# Tuning an antibody against a DUF2188 protein

The target is a DUF2188 domain-containing protein from Rhizobiaceae, and the binder is an antibody Fv. Every structure and binding effect here is computed, and none is measured.

Target sequence: MEKCFDIIPHSSGWIYVIDGKASASYPSYSLALKAARLHALRETDTLRRIVFRRQELNGQMIAVKPEGSRPAV

Starting design: VH: QVQLVQSGAEVKKPGASVKVSCKASGYTFLLYLIHWVRQAPGQGLEWMGRIIVIFGATKYAPRLQDRVTMTRDTSTSTVYMELSSLRSEDTAVYYCARADVDKGGSIDVWGQGTTVTVSS VL: DVVMTQSPLSLPVTLGQPASISCKSSQSLLDDDGDNYLNWFQQRPGQSPRRLIYKASTRASGVPDRFSGSGSGTDFTLKISRVEAEDVGVYYCMQNFQLPDTFGQGTRLEIK

This is the structural model for those sequences.
Amino acid sequence: MEKCFDIIPHSSGWIYVIDGKASASYPSYSLALKAARLHALRETDTLRRIVFRRQELNGQMIAVKPEGSRPAV
Amino acid sequence: QVQLVQSGAEVKKPGASVKVSCKASGYTFLLYLIHWVRQAPGQGLEWMGRIIVIFGATKYAPRLQDRVTMTRDTSTSTVYMELSSLRSEDTAVYYCARADVDKGGSIDVWGQGTTVTVSS
Amino acid sequence: DVVMTQSPLSLPVTLGQPASISCKSSQSLLDDDGDNYLNWFQQRPGQSPRRLIYKASTRASGVPDRFSGSGSGTDFTLKISRVEAEDVGVYYCMQNFQLPDTFGQGTRLEIK
């Protein structure tokens, strides 16, 4: 089963959510995503087959590449 | 400027332990990985392990996992590698190296190296 | 463990001529997103290694454009289009697809 990290605006910052649990707040999307990637590495020793999604302003979730590249369409 | 500065050369006897430090500066210490890589005289590079700094989470090369410990001190932005039960075969230059999870986990910055000599 | 095999192990080159170094892995380094987890490092005499290429073909910042990486899966190549005196040293490939990370044996580039 693939692990999925959701990167969501929250309060005055950004969080990531995995298995229904929210992270601490980060001051930016890029920092929250970086923290999520580090979390995924600790759990699985790889970013491969890990799903990352970003919440857009309209509430839609879009896929984001596991490493620093532009989001998938 | 991103920099990794390692502790000075060590001379050790077989059976002793060595602890090498690696002080990071010029970047956000917690948001990167630190690898340790060694190079015996005239030989190639051997990966020893890495630490995910924010969590203190480690993975070690199977050949070394019984003897190597990696730790960090977040208050001093320093990572440590300790190798126990030293043998003459552990004579090498030991490097710490930073890796960026946003760049596929690739190593991008290396320390200057620390020479450890194990002799009787 | 993923075994990385470089060839040649010794590479004498005339100044201004091209050089090519092969690296082969015992298993594919290509992920489902099309990225190859293969890196190239240069170690000049008496110095720490320095990153040249990551993800098989992406040149690191500050690396001259005469260096290029290519290949996919199990077969990778580092090329230097015109060798300069400062290129003397040992070149290593490294995979970070699967722990433990592993290096090739190194290729010693010399000016003949």
């Amino acid at each position: 089963m693939e692990k999925c990290f959701d990167i969501i605006p929250h309060s005055s910052g950004w969080i990531y959510v995995i298995d229904g649990k929210a992270s601490a707040s980060y001051p930016s999307y890029s920092l929250a995503l970086k923290a999520a990637r580090l979390h995924a590495l600790r759990e699985t020793d790889t970013l491969r087959r890990i799903v990352f999604r970003r919440q857009e302003l309209n509430g839609q979730m879009i896929a984001v590449k596991p490493e620093g590249s532009r989001p998938a369409v | 400027q991103v920099q990794l500065v390692q502790s000075g050369a060590e001379v050790k006897k077989p059976g002793a332990s060595v602890k090498v430090s690696c002080k990071a500066s010029g970047y956000t210490f917690l948001l990167y990985l630190i690898h340790w890589v060694r190079q015996a005289p005239g030989q190639g590079l051997e990966w020893m392990g890495r630490i995910i700094v924010i969590f203190g989470a480690t993975k070690y090369a199977p050949r070394l996992q019984d003897r190597v410990t990696m730790t960090r001190d977040t208050s001093t932005s320093t990572v440590y590698m300790e190798l126990s039960s030293l043998r003459s075969e552990d004579t090498a230059v030991y490097y710490c190296a930073r890796a960026d999870v946003d760049k596929g986990g690739s190593i991008d910055v290396w320390g200057q190296g620390t020479t450890v000599t194990v002799s009787s | 463990d993923v075994v990385m095999t470089q060839s040649p192990l010794s590479l004498p080159v005339t100044l201004g001529q091209p050089a090519s170094i092969s690296c082969k892995s015992s298993q594919s380094l290509l992920d489902d997103d099309g990225d190859n987890y293969l890196n190239w490092f240069q170690q000049r005499p008496g110095q720490s290694p320095r990153r040249l290429i990551y993800k098989a073909s992406t040149r690191a910042s500050g690396v001259p454009d005469r260096f290029s990486g290519s290949g996919s899966g199990t077969d990778f190549t580092l090329k230097i289009s015109r060798v300069e005196a400062e290129d003397v040293g040992v070149y290593y490939c490294m995979q970070n697809f699967q722990l433990p990370d592993t290096f090739g044996q190194g290729t010693r580039l010399e000016i003949k």

Antibody residues carry H: for the heavy chain or L: for the light chain, while target residues have no prefix. Numbering runs sequentially along each chain instead of following an antibody scheme.

The starting heavy chain sits along a target helix that mixes hydrophobic and positively charged side chains. In CDR-H2, H:I52 and H:F55 lie against L38 and R42. In CDR-H3, H:D100 pairs with K34, and H:D102 with K34 and R37. On the loop beyond the helix, H:R50 and H:K59 form salt bridges with D45, while the light chain meets D45, R48 and R49.

## Trial 1: H:V101D

The H:V101D variant is predicted to bind more weakly than the starting design. This CDR-H3 valine nestles against R37, L38 and L47. Aspartate forms salt bridges with K34 and R37, but gives up both leucines as the pose shifts. The new charge pairs apparently cannot repay the lost hydrophobic contact.

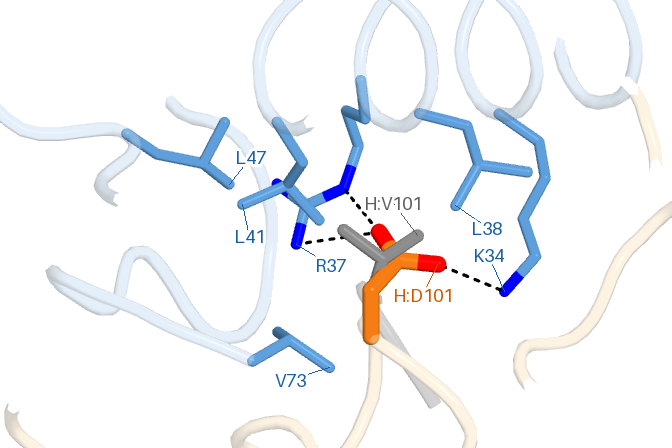
H:V101D near K34, R37, L38 and L47, with the old side chain gray, the new one orange and target residues blue. Here and below, any dashes link polar atoms that lie close in one sampled model; the text follows the consensus of the predictions, so the two can differ.

## Trial 2: H:G105P

Following H:G105P, predicted affinity increases over the starting design. The CDR-H3 glycine has no lasting target contact, whereas proline grazes L41, and H:V101 lets go of L47. So light a touch explains little, but proline may help by stiffening the loop. This becomes the current lead.

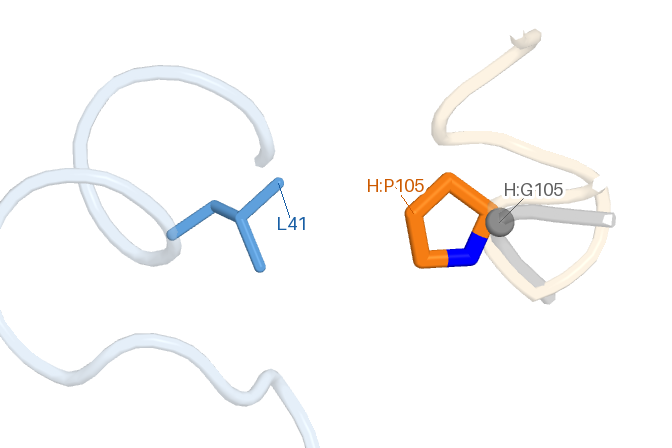
H:G105P beside target L41.

## Trial 3: H:Y32D/H:G104S/L:D101H

Swap in H:Y32D/H:G104S/L:D101H and the antibody ends up a weaker predicted binder than the current lead. H:Y32 only brushes K34, as H:G104 does E67, and none of the replacements engages the target. However, the pose shifts, breaking the salt bridges from H:R50 to D45 and H:D102 to K34, so the cost may be indirect.

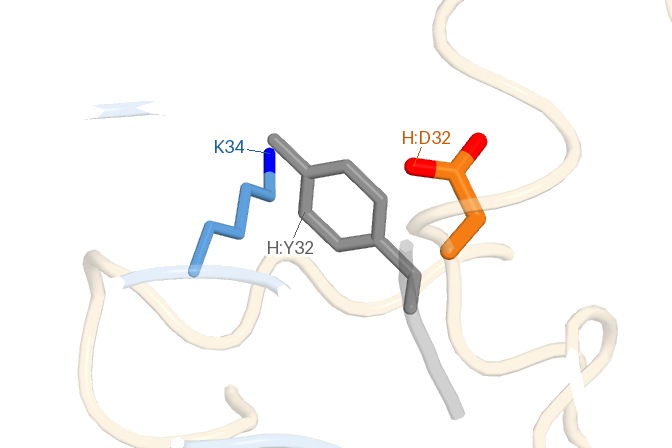
H:Y32D with target K34.

## Trial 4: H:L31D/H:V101I/L:L99P

If H:L31D/H:V101I/L:L99P is made, the antibody is expected to bind far worse. In the current lead, H:L31 rests on K34, H:V101 on R37 and L38, and L:L99 on D45. The variant cannot be placed reliably on the target, so contacts cannot explain the drop.

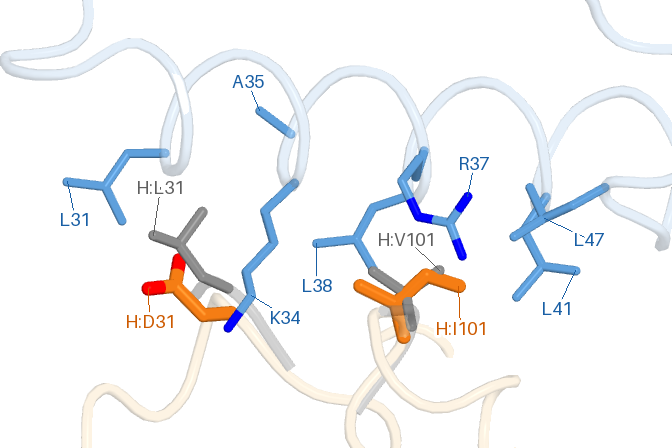
H:V101I and H:L31D with target L31, K34, R37 and L38.

## Trial 5: H:Y32Q/L:D32E/L:K55N

Taken together, H:Y32Q/L:D32E/L:K55N appears to favor binding in the prediction, and it becomes the current lead. H:Q32 drops a faint contact with K34, the longer L:E32 just reaches R49, and L:N55 gives up a salt bridge to E67.

Elsewhere, H:L31 gains A35 and L38, and H:K103 settles against E67, although H:L33 and H:I54 lose some helix packing. This redistribution may help, but no single change can take the credit.

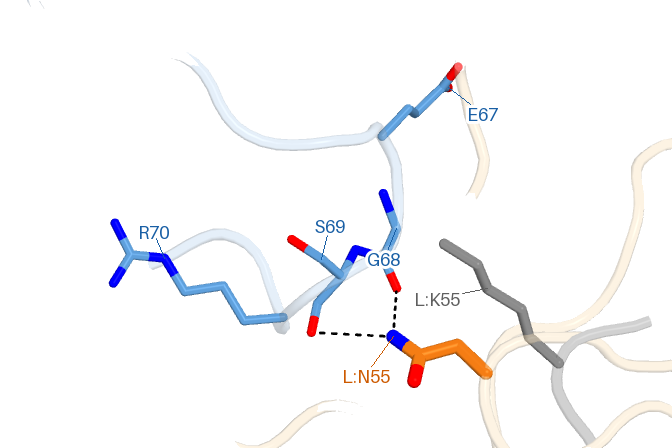
L:K55N with the target stretch from E67 to R70.

## Trial 6: H:I52V/L:N55K/L:Q98S

Here is the call for H:I52V/L:N55K/L:Q98S: predicted binding is down. H:I52 spans L38, L41 and R42, while valine, one carbon smaller, misses R42. The restored L:K55 only skims E67, and L:Q98S trades a glancing contact with R48 for one with T46. H:R50 also leaves D45 for L41 and T44. Looser helix packing plausibly contributes.

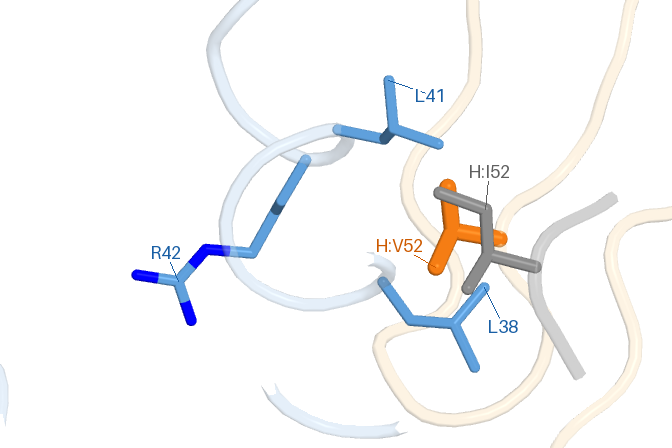
H:I52V against L38, L41 and R42.

## Trial 7: H:L31Y/H:R50S/L:L99P

For the H:L31Y/H:R50S/L:L99P variant, modelled binding is on par with the current lead, which stays. The CDR-H1 tyrosine keeps target L31 and K34, exchanging A35 and L38 for Y26. H:S50 loses the salt bridge to D45, while L:P99 still lies against that aspartate. The bridge seems dispensable, at least in this combination.

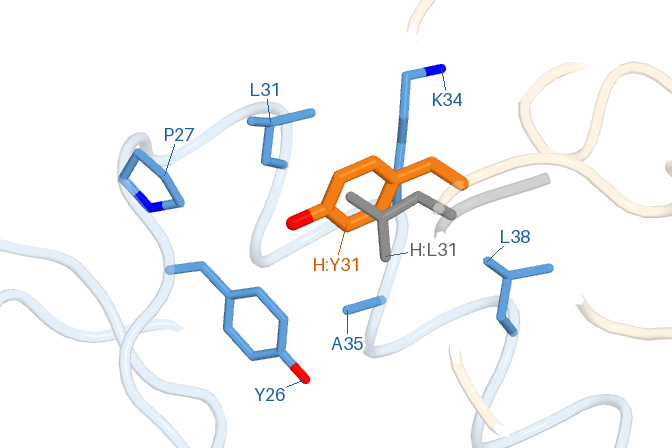
H:L31Y among target Y26, L31, K34, A35 and L38.

## Trial 8: H:I52D/L:E32Y/L:D35G

Computed affinity decreases sharply after H:I52D/L:E32Y/L:D35G. H:D52 forms a salt bridge with R42 but abandons L38 and L41. The pose moves, and H:F55 also loses L38. In CDR-L1, L:Y32 finds E2 and V51, and L:G35 grazes S69 and R70. As in trial 1, a charge seems a poor substitute for packing against leucines.

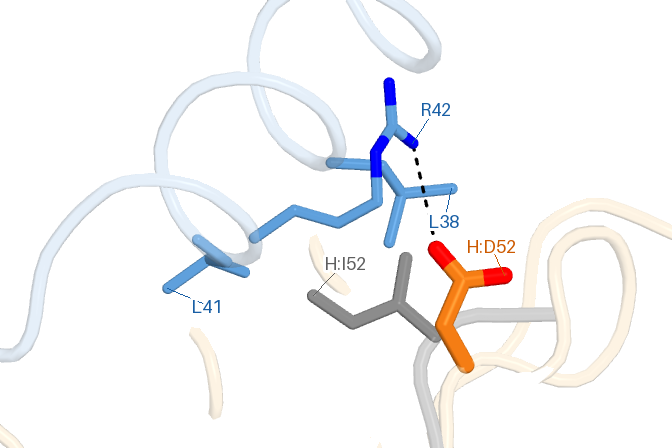
H:I52D with L38, L41 and R42.

## Trial 9: H:K103R/L:D33T/L:L99V

Bring in H:K103R/L:D33T/L:L99V and the antibody becomes a much weaker binder in the model. H:R103 touches E67 more lightly than lysine does, L:T33 stays off the target like its predecessor, and L:V99 keeps the contact with D45. These modest differences do not explain so large a loss.

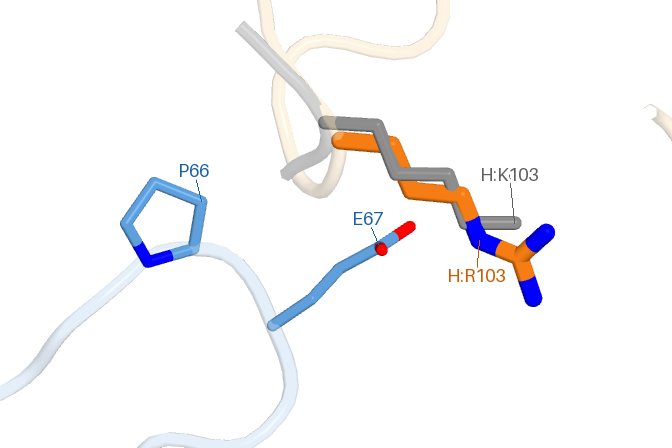
H:K103R near P66 and E67.

## Trial 10: H:L33R/H:F55M/L:E32Y

With H:L33R/H:F55M/L:E32Y, the antibody is predicted to bind far worse. In the current lead, H:L33 skims L38 and L41, H:F55 covers L38, H39 and R42, and L:E32 brushes R49. Putting a charge near the leucines while removing an aromatic ring could be costly, but the variant yields no trustworthy pose to check this against.

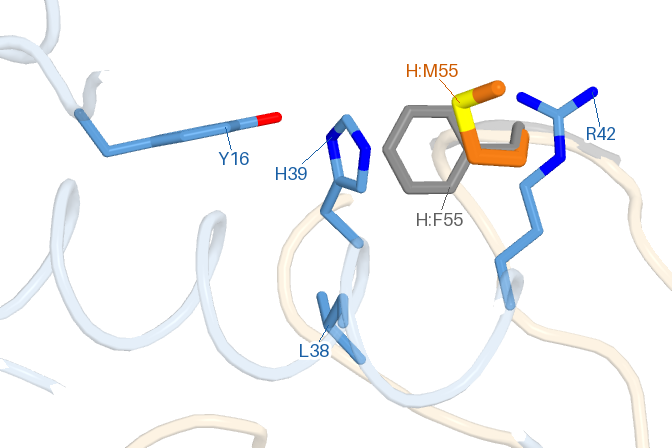
H:F55M, laid onto the earlier design's pose, with Y16, L38, H39 and R42.

## Trial 11: H:V101I/L:N55K/L:F97Y

As a set, H:V101I/L:N55K/L:F97Y appears to disfavor modelled binding. H:I101 retains K34, R37 and L38, and L:K55 regains its salt bridge to E67. In CDR-L3, L:F97 lies against R48 and makes a backbone hydrogen bond to it, whereas tyrosine moves to R70. Losing that hold on R48 is a plausible cause.

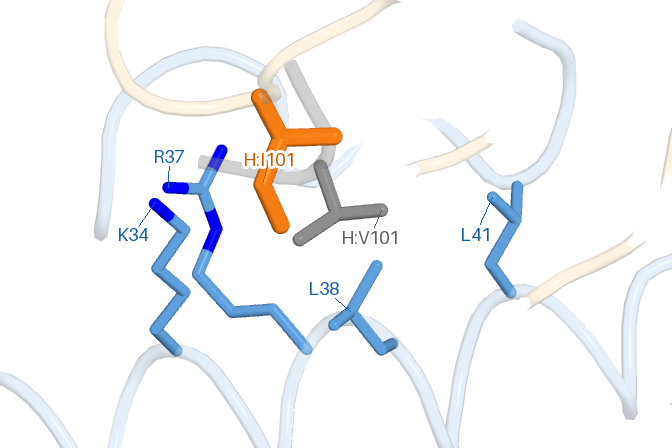
H:V101I beside K34, R37, L38 and L41.

## Trial 12: H:D102E/L:T58V/L:F97Y

The prediction for H:D102E/L:T58V/L:F97Y is that binding is down steeply. H:E102 keeps its charge but loses the salt bridges to K34 and R37, suggesting that side-chain length matters here. L:Y97 again leaves R48, this time for T46 and L47, and L:D31 and L:Y37 lose R48 too. Neither L:T58 nor its replacement engages the target.

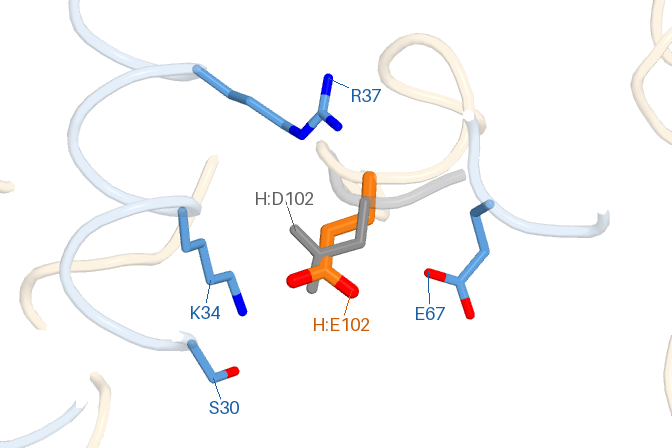
H:D102E with S30, K34, R37 and E67.

## Trial 13: H:L31V/H:G56D/H:K103D

The H:L31V/H:G56D/H:K103D variant has stronger predicted binding than the current lead and replaces it. H:V31 keeps target L31 and K34 but releases A35 and L38, while H:I54 gains Y26 and L38. H:D56, like the glycine, makes no stable contact, and H:D103 eases away from E67.

The smaller valine may make room for H:I54, and extra negative charge may suit the basic helix. This trial cannot separate those effects.

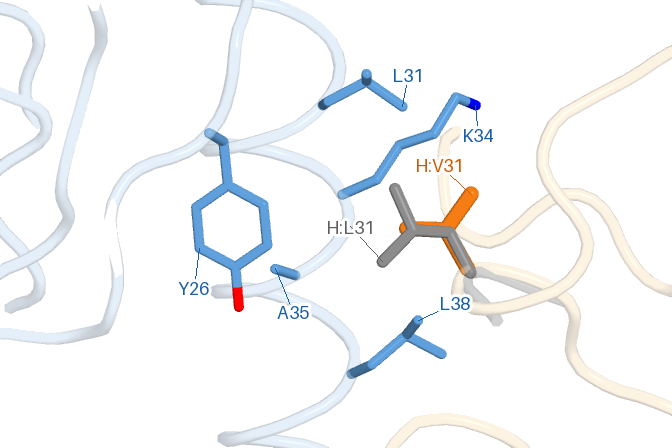
H:L31V with target Y26, L31, K34, A35 and L38.

## Trial 14: H:T28S/L:D33S/L:D35F

Predicted affinity is maintained following H:T28S/L:D33S/L:D35F, so the current lead stays. Where neither aspartate holds the target, L:S33 now meets P66 and L:F35 covers E67 and G68. Meanwhile, H:S28 has less contact with target L31 than threonine does, and H:P105 loses L41. The gains and losses may cancel.

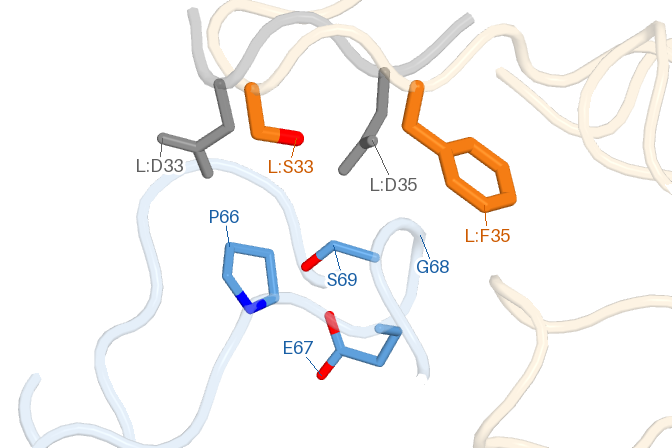
L:D35F and L:D33S along the target from P66 to S69.

## Trial 15: H:D102S/L:D35N/L:F97N

Swap in H:D102S/L:D35N/L:F97N and the expected result is a far weaker binder. H:S102 makes a backbone hydrogen bond to R37 but cannot form the salt bridges to K34 and R37. L:N97 loses the hydrogen bond and most of the packing at R48, while L:N35 remains off the target. The same two anchors suffer as in trial 12, probably explaining the similar result.

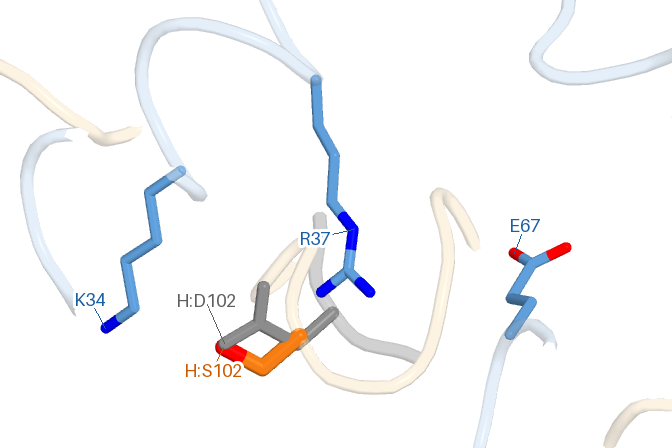
H:D102S with K34, R37 and E67.

## Trial 16: H:A57S/H:D100E/H:D103I

If H:A57S/H:D100E/H:D103I is made, the antibody is predicted to bind worse. H:S57 still rests on R42, and H:I103 only brushes E67 and G68. The clearest loss is the salt bridge from H:D100 to K34, which glutamate fails to keep. Once again, the longer acid seems to fit less well.

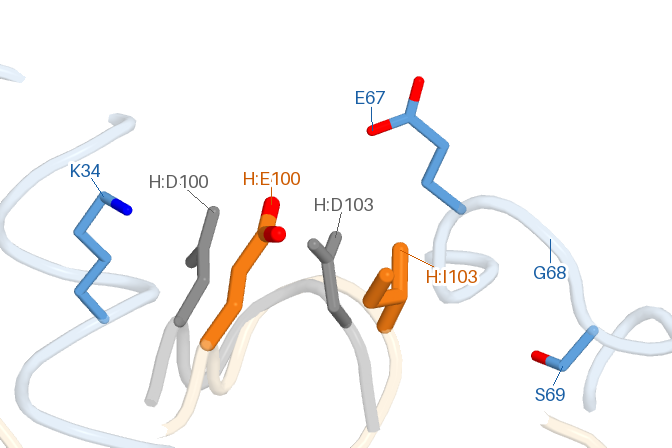
H:D103I and H:D100E with K34, E67, G68 and S69.

## Trial 17: L:L30V

Taken on its own, L:L30V appears binding-neutral in the prediction. Neither leucine nor valine at this CDR-L1 position holds a target contact, which likely explains the tolerance. The change is not carried forward.

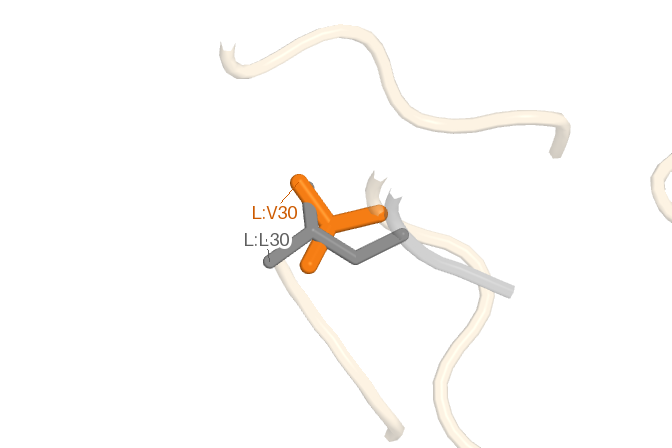
L:L30V, with no target residue close enough to draw.

## What this target wants from a binder

The best design comes from trial 13 and carries H:L31V/H:Y32Q/H:G56D/H:K103D/H:G105P/L:D32E/L:K55N. It is predicted to bind far better than the start, with a confidently modelled interface.

Final design: VH: QVQLVQSGAEVKKPGASVKVSCKASGYTFLVQLIHWVRQAPGQGLEWMGRIIVIFDATKYAPRLQDRVTMTRDTSTSTVYMELSSLRSEDTAVYYCARADVDDGPSIDVWGQGTTVTVSS VL: DVVMTQSPLSLPVTLGQPASISCKSSQSLLDEDGDNYLNWFQQRPGQSPRRLIYNASTRASGVPDRFSGSGSGTDFTLKISRVEAEDVGVYYCMQNFQLPDTFGQGTRLEIK

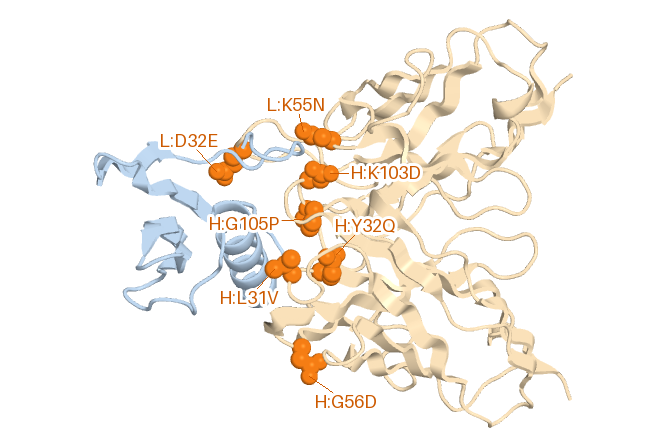
The final complex, with the target pale blue, the binder pale orange and side chains that differ from the start as orange spheres.

The predictions favor hydrophobic cover for the helix around L38 and L41, supplied by H:I52, H:I54, H:F55 and H:V101, with a compact H:V31 against target L31 and K34. They favor short acids at H:D100 and H:D102 for the basic patch of K34 and R37. On the adjoining loop, phenylalanine at L:F97 holds R48, acidic L:E32 pairs with R49, and basic H:K59 and H:R50 meet D45, though H:R50 looks replaceable. Proline at H:P105 is the only improvement isolated as a single change, so most other preferences are inferred from combinations.

The predictions argue against trading the packing of H:I52 or H:V101 for a salt bridge, lengthening H:D100 or H:D102, neutralizing H:D102, or replacing L:F97 with a more polar residue that lets go of R48.